# Mutating a nanobody against a bacterial DUF985 protein

The target is a bacterial DUF985 domain-containing protein: MTGAGESEAARLIADLALAPHPEGGWYRETWRADAADGARPSGTAILFLLEEGQRSHWHRVDATEIWLWHAGSPLRLSVAGGDGGEDDAGEEVREVRLGGDLLAGEIPQYVIAPHRWQAAAADRGWALVSCVVSPGFRFEGFELAPPGWSPDGA

The starting nanobody, numbered sequentially along its chain: QVQLVESGGGSVQAGGSLRLSCAASGQPLKYWSMGWFRQAPGKEREGVAALRANDGKTYYADSVKGRFTVSLDNAKNTVYLQMNSLKPEDTALYYCAAISPAYGDLFSLDNVAYWGQGTQVTVSA

Predicted starting complex, target first:
Amino acid sequence: MTGAGESEAARLIADLALAPHPEGGWYRETWRADAADGARPSGTAILFLLEEGQRSHWHRVDATEIWLWHAGSPLRLSVAGGDGGEDDAGEEVREVRLGGDLLAGEIPQYVIAPHRWQAAAADRGWALVSCVVSPGFRFEGFELAPPGWSPDGA
Amino acid sequence: QVQLVESGGGSVQAGGSLRLSCAASGQPLKYWSMGWFRQAPGKEREGVAALRANDGKTYYADSVKGRFTVSLDNAKNTVYLQMNSLKPEDTALYYCAAISPAYGDLFSLDNVAYWGQGTQVTVSA
Repeated sequence: MTGAGESEAARLIADLALAPHPEGGWYRETWRADAADGARPSGTAILFLLEEGQRSHWHRVDATEIWLWHAGSPLRLSVAGGDGGEDDAGEEVREVRLGGDLLAGEIPQYVIAPHRWQAAAADRGWALVSCVVSPGFRFEGFELAPPGWSPDGA
Repeated sequence: QVQLVESGGGSVQAGGSLRLSCAASGQPLKYWSMGWFRQAPGKEREGVAALRANDGKTYYADSVKGRFTVSLDNAKNTVYLQMNSLKPEDTALYYCAAISPAYGDLFSLDNVAYWGQGTQVTVSA
């Protein structure tokens, strides 16, 4: 307890060479598909870590995003709307537990359609995931909501 | 990764003005809330001015309101601090900071993701 000078999460952040992400948490792009000059890659992948108490703030991307749980505690993933249509703005927030304990109702991966608002919280401890974006992630397609905002007004 | 390099510090007499610049590389600054912090000798680092990422709203410490203005030039990927009507108590090392937009408190040191190395401002009576 008091003998740990560095948390488990801090060691992973260093060992995996993760850096802060604007949405919150720590990430490193581990793969970007080859593409011709000017073409958008078919996909990108990052490792993404949230420390206990951290959040991935409400954001959306212009592509499909897949969250894949790897280690740590279950992660609370929140997604707005139904099937991802643009006219779904303001719809009810759905929550899933992303994790490895399938018999307890955790799911190991979840697919988010383009343009859907998404957020995550590590409220039970640190969590390490991959996030895959197809077609590949670009900051031009990334939108971060203001602090305190949520898609349902809560 | 984001790298922040401050410039524009120096010595000025009370009542004078200085403009600090913070050039960023690695990512566009528009995806980060940006802050200026300062640390006077023997004191704790404190927030001075900030610009929120998504709407560009500005925030100021009470001690500098009306005298300092923070702004962002997206084309140059640079944030500025215009400091007018300078006082001797403004003497400090000034730091540029990139702050995760996931947090609402832009003056909390715990929310800063990236720091610059600092630029010295000295205001003589």

Every structure and binding effect described here is a computed prediction, not a measurement.

1. All told, the Trp32→Leu + Ser100→Tyr + Pro101→Phe variant is predicted to bind more weakly than the starting design. Originally, Trp32 in CDR1 lies along the target's Pro20, His21 and Pro22. In CDR3, Ser100 hydrogen-bonds to the backbone of Pro22, and Pro101 touches Pro22 and Leu144. The variant has no reliable placement on the target. Two new aromatic rings may crowd CDR3, but no single mutation can be blamed, and the starting design remains the incumbent.

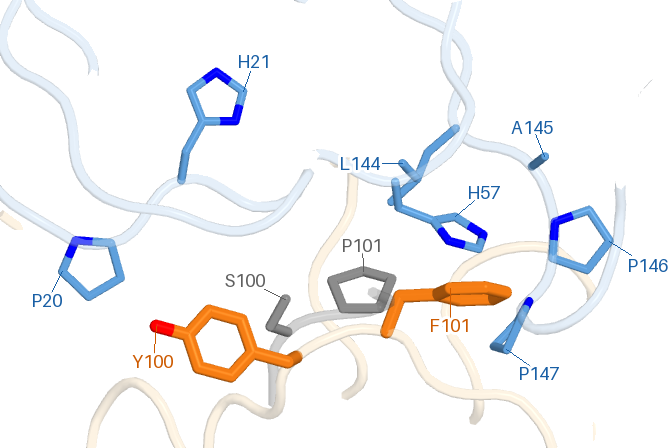
Pro101→Phe + Ser100→Tyr, laid onto the earlier design's pose near the target's Pro20, His21, His57 and Leu144, with old side chains gray, new ones orange and target residues blue. Here and below, any dashes link polar atoms that lie close in one sampled model; the description keeps to bonds found in a majority of the models.

2. Tyr31→Ile seems to help predicted binding. In CDR1, the tyrosine touches the target's Pro22, Phe139 and Phe142 and hydrogen-bonds to the backbone of Phe139. Isoleucine keeps only the contacts with Pro22 and Phe139, so the contacts alone do not explain the gain. A compact, branched side chain may simply fit this nonpolar patch better than a ring. This variant becomes the incumbent.

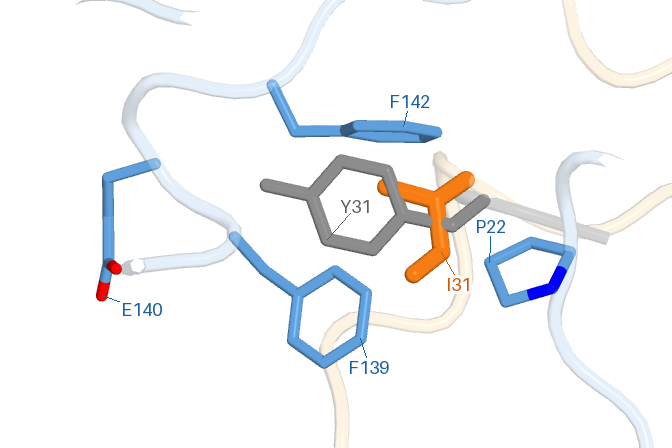
Tyr31→Ile with the target's Pro22, Phe139 and Phe142.

3. Modelling Arg52→Tyr + Ser100→Thr + Pro101→Ala suggests far better binding. The nanobody shifts on the target. In CDR2, Arg52 has no steady partner in the incumbent, whereas Tyr52 lies along the target's Leu144, Ala145, Pro146 and Pro147 and hydrogen-bonds to the Leu144 backbone. Thr100 rests against Pro22, which the serine only grazes. Ala101 trades proline's contacts with Pro22 and Leu144 for backbone hydrogen bonds to the target's Pro22 and Arg55, plus contact with Glu23 and His57.

   Nearby, the binder's Ala102 leaves His57 to touch Gln54 and pair backbones with Arg55, and its Tyr103 reaches Gly53. Its Gln27 lets go of the target's Tyr27 and Phe139. Alanine has a backbone NH that proline lacks, and aromatic rings sit well against prolines, so either change could contribute. The credit is shared, and all three mutations carry forward.

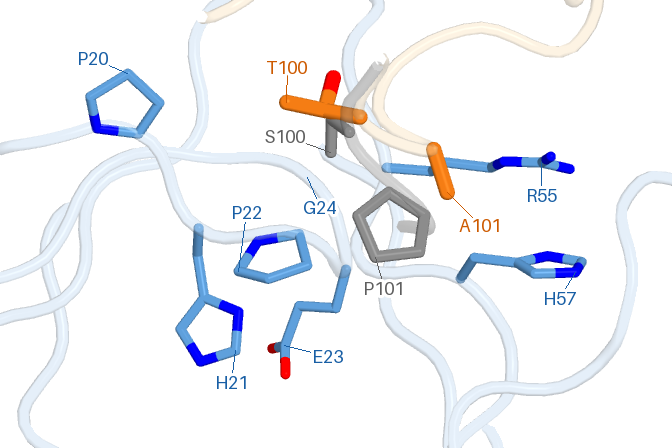
Pro101→Ala + Ser100→Thr, with the old binder laid onto the new pose beside the target's Pro22, Glu23, Arg55 and His57.

4. Within the binder, Thr100→His sharply decreases the predicted affinity. Threonine sits against the target's Pro22, but with histidine there the complex cannot be modelled with confidence. The ring is plausibly too large for this spot, and the incumbent keeps Thr100.

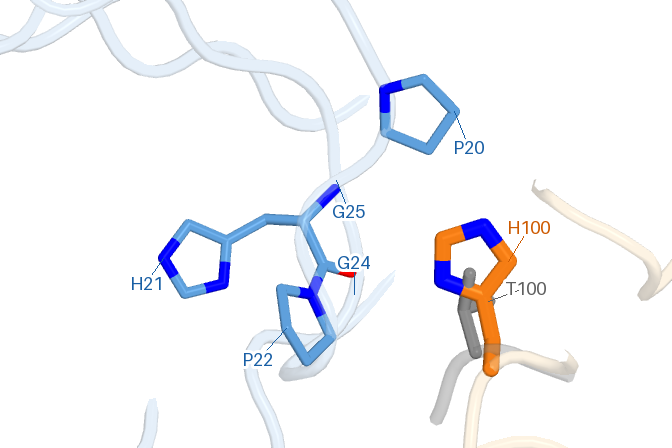
Thr100→His with the target's Pro20, His21, Pro22 and Gly24.

5. Once Ala113→Val is introduced, the modelled interaction weakens. Both side chains touch the target's Pro20 from CDR3, and the differences appear elsewhere. The binder's Asn54 gains a hydrogen bond to the target backbone at Phe142, and Thr100 gains bonds at His21 and Pro22. Meanwhile Ile31 loses Pro22, Tyr52 loses its bond to Leu144, and Tyr103 loses Gly53. The extra bulk may nudge the nanobody out of position, so Ala113 stays.

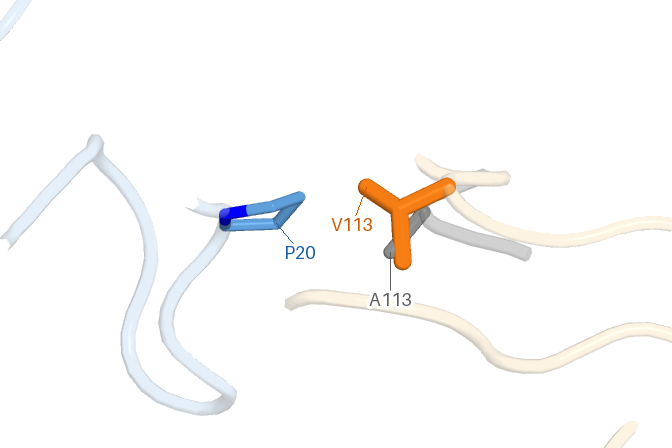
Ala113→Val with the target's Pro20.

6. The Tyr114→Ile variant is expected to bind more weakly. The CDR3 tyrosine rests on the target's Pro20, while isoleucine finds no lasting partner. The binder's Ile31 also comes away from Pro22, and Tyr52 loses its hydrogen bond to Leu144. The ring's reach and flat face probably help hold this edge of the interface. The incumbent stands.

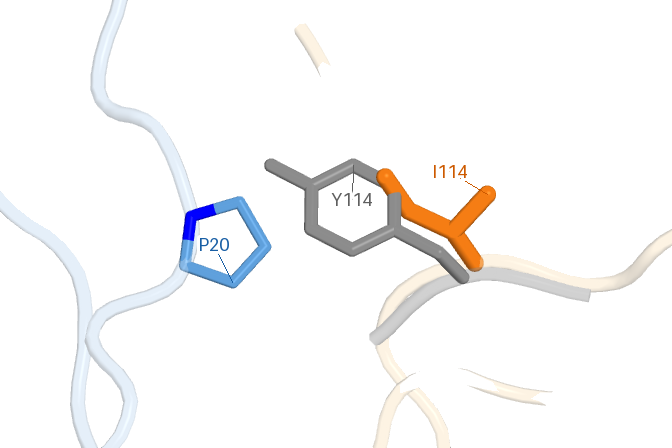
Tyr114→Ile with the target's Pro20.

7. Ala101→Lys appears to hurt predicted binding badly. Alanine sits by the target's Glu23 and His57 while its backbone bonds to Pro22 and Arg55. Lysine might seem a good partner for Glu23, yet the variant has no dependable binding geometry. A long, charged side chain probably cannot fit where the backbones approach so closely. Ala101 is retained.

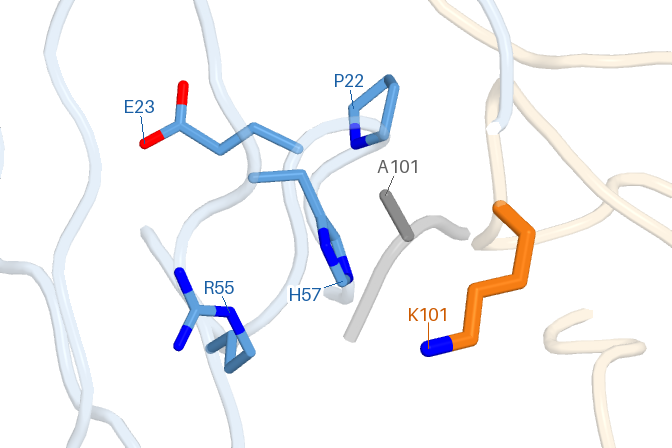
Ala101→Lys with the target's Pro22, Glu23, Arg55 and His57.

8. The prediction for Ala102→Leu is much poorer binding. In CDR3, alanine touches the target's Gln54 and forms a backbone-to-backbone hydrogen bond with Arg55. With leucine, no convincing complex emerges. The backbone pairing likely leaves little room for a larger side chain, and the incumbent is unchanged.

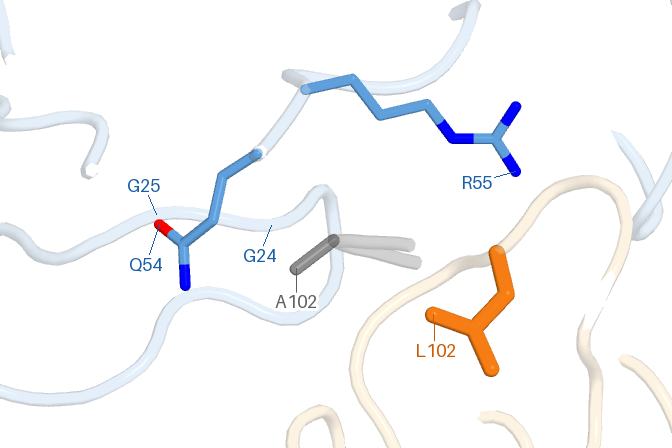
Ala102→Leu, laid onto the earlier design's pose near the target's Gly24, Gly25, Gln54 and Arg55.

9. The Ala102→Arg change greatly lowers the computed affinity. In place of alanine's close fit against the target's Gln54 and Arg55, the placement is again uncertain. Positive charge near Arg55 could add a penalty, but neutral leucine fares similarly, so size is the simpler explanation. Ala102 stays.

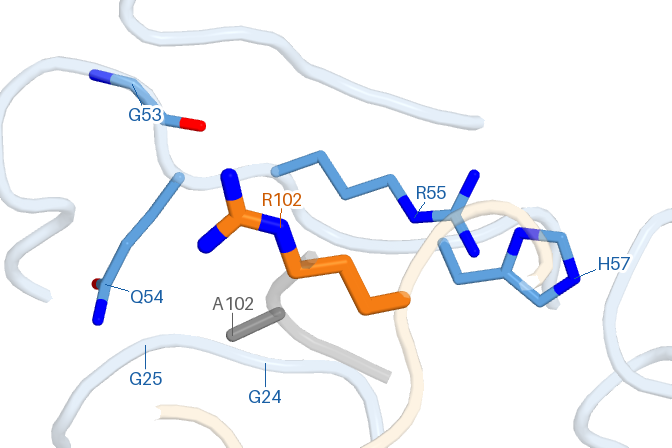
Ala102→Arg, laid onto the earlier design's pose near the target's Gln54, Arg55 and His57.

10. With Thr100→Gly in place, the predicted interaction weakens greatly. Glycine removes the side chain that meets the target's Pro22, and the nanobody no longer settles into a clear position. Avoiding bulk is evidently not enough here: glycine may leave a gap and make CDR3 too flexible. The incumbent holds.

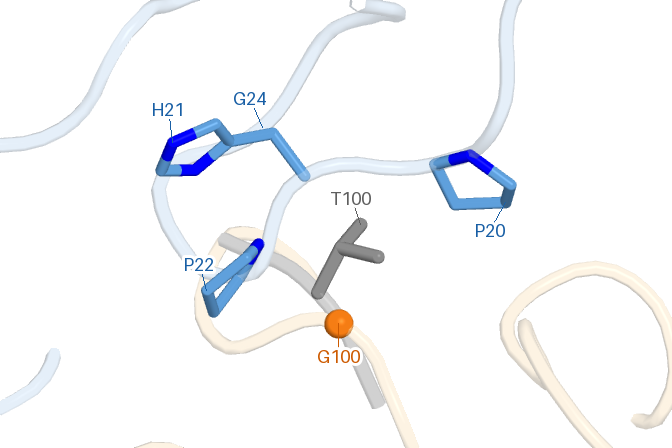
Thr100→Gly with the target's Pro20, His21, Pro22 and Gly24.

11. Overall, the Ala101→Tyr variant binds far more weakly in the model. Tyrosine keeps the backbone hydrogen bond with the target's Pro22 and the contact with His57, and it reaches Leu144 and Pro147. However, alanine's bond to Arg55 and its contact with Glu23 disappear. The ring finds room, apparently at the cost of the loop's close approach, which fits the preference for a small residue suggested by lysine. Alanine remains.

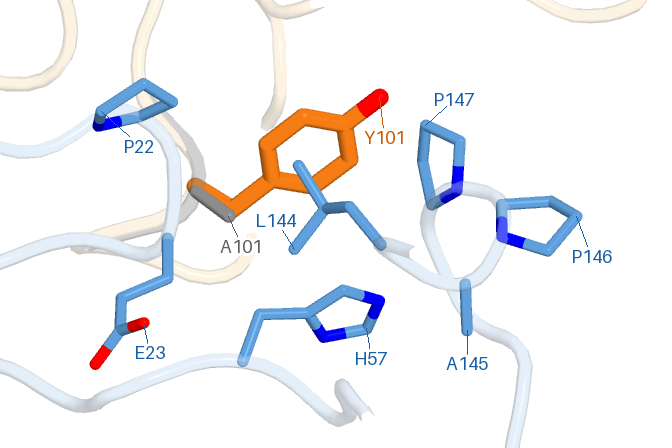
Ala101→Tyr with the target's Pro22, Glu23, His57, Leu144 and Pro147.

12. Tyr52→Asp + Ala102→Asp + Gly104→Ala looks very damaging to predicted binding. In the incumbent, Tyr52 covers the target's Leu144 to Pro147, Ala102 pairs with Arg55, and Gly104 only brushes Arg55. The variant cannot be placed reliably. Aspartate is a poor substitute for a ring on a nonpolar surface, and it is larger than the alanine at 102. Either could matter, as could the lost flexibility at 104. None of the three is kept.

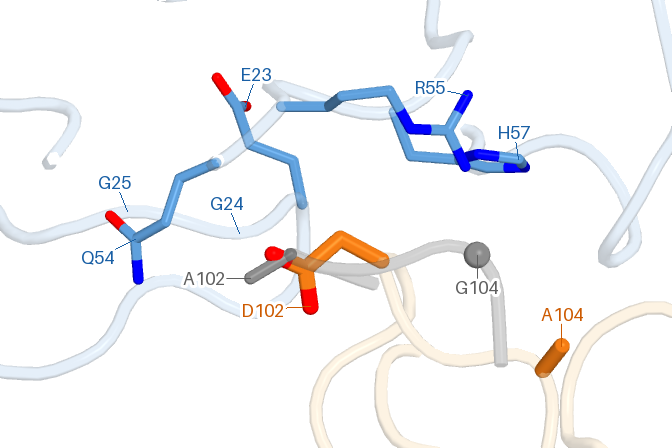
Ala102→Asp + Gly104→Ala with the target's Glu23, Gln54, Arg55 and His57.

13. Calculations on Ile31→Phe point to much poorer binding. Isoleucine touches both Pro22 and Phe139 on the target, while phenylalanine keeps only Phe139. Farther off, the binder's Tyr52 loses its hydrogen bond to Leu144, and Tyr103 leaves Gly53. Isoleucine has now outperformed both tyrosine and phenylalanine, suggesting that shape matters here as well as hydrophobicity. Ile31 stays.

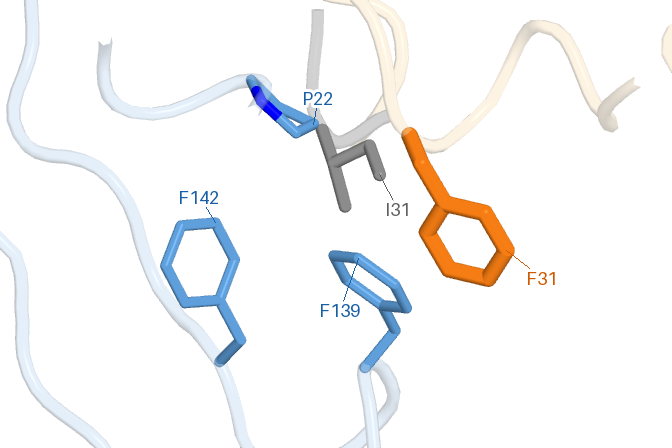
Ile31→Phe with the target's Pro22, Phe139 and Phe142.

14. Asp55→Glu + Tyr59→Glu + Thr100→Ser markedly decreases the binder's predicted affinity. In CDR2, Asp55 skims the target's Pro146 and Tyr59 rests on Pro147, but neither glutamate makes a stable contact. Ser100 replaces threonine's packing with hydrogen bonds to the backbone of Pro22 and Gly24. The binder's Gln27 regains Phe139 and its Asn54 bonds to the Leu144 backbone, while Tyr52 loses both Leu144 and Ala145. A looser CDR2 grip is a plausible cause, though the three effects cannot be separated. The incumbent stands.

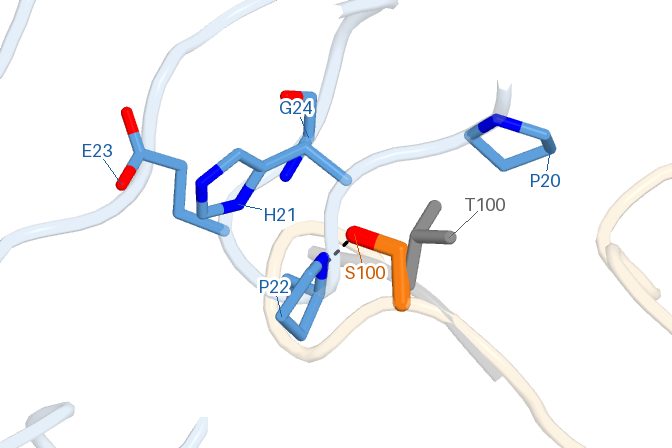
Thr100→Ser with the target's Pro22, Glu23 and Gly24.

15. When Thr100→Leu is introduced, the computed interaction becomes far weaker. Threonine's contact with the target's Pro22 gives way to a complex with no trustworthy arrangement. Of the residues tried here, only serine and threonine appear in designs with a well-defined pose, which suggests a need for a small, hydroxyl-bearing side chain. Thr100 is kept.

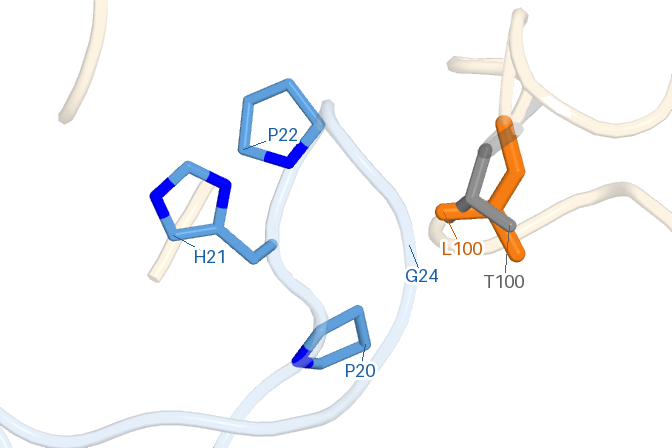
Thr100→Leu with the target's Pro20, His21, Pro22 and Gly24.

The best design overall comes from step 3 and carries Tyr31→Ile + Arg52→Tyr + Ser100→Thr + Pro101→Ala. It has a confidently modelled interface and is predicted to bind far better than the starting nanobody.

Its sequence is: QVQLVESGGGSVQAGGSLRLSCAASGQPLKIWSMGWFRQAPGKEREGVAALYANDGKTYYADSVKGRFTVSLDNAKNTVYLQMNSLKPEDTALYYCAAITAAYGDLFSLDNVAYWGQGTQVTVSA

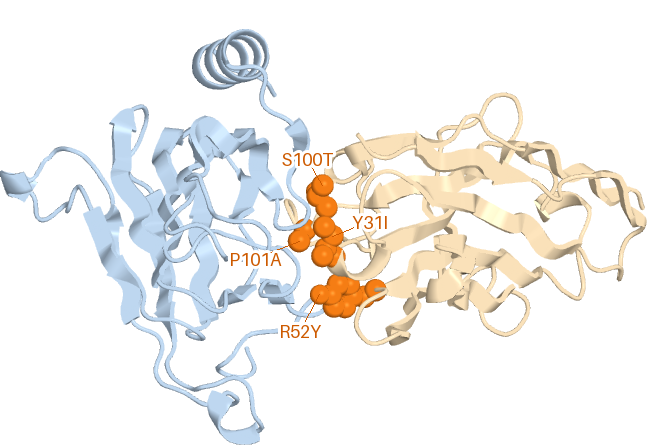
The whole final complex, with the target pale blue, the binder pale orange and the side chains that differ from the start as orange spheres.

At the center of the interface, the predictions favor a CDR3 with small side chains that lets its backbone bond to the target's Pro22 and Arg55. That means threonine at binder position 100 and alanine at 101 and 102, followed by Tyr103 against the target's Gly53 and Gln54.

Around that center, they favor nonpolar and aromatic side chains on the target's prolines. The binder's Ile31 bridges Pro22 and Phe139, with Trp32 also on Pro22. Tyr52 follows Leu144 to Pro147, and Tyr59 and Leu106 add to the cover of Pro147. Ala113 and Tyr114 meet Pro20. The evidence is most direct for positions 31, 100 to 102, 113 and 114, which were each mutated alone.

The predictions disfavor bulky or charged residues at 100 to 102, glycine at 100, an aromatic ring at 31, valine at 113 and isoleucine at 114. Acidic replacements for the CDR2 tyrosines also look unpromising, though they were tried only in combinations. New hydrogen bonds do not guarantee a predicted gain, especially when Tyr52 slips from the target's Leu144 in exchange.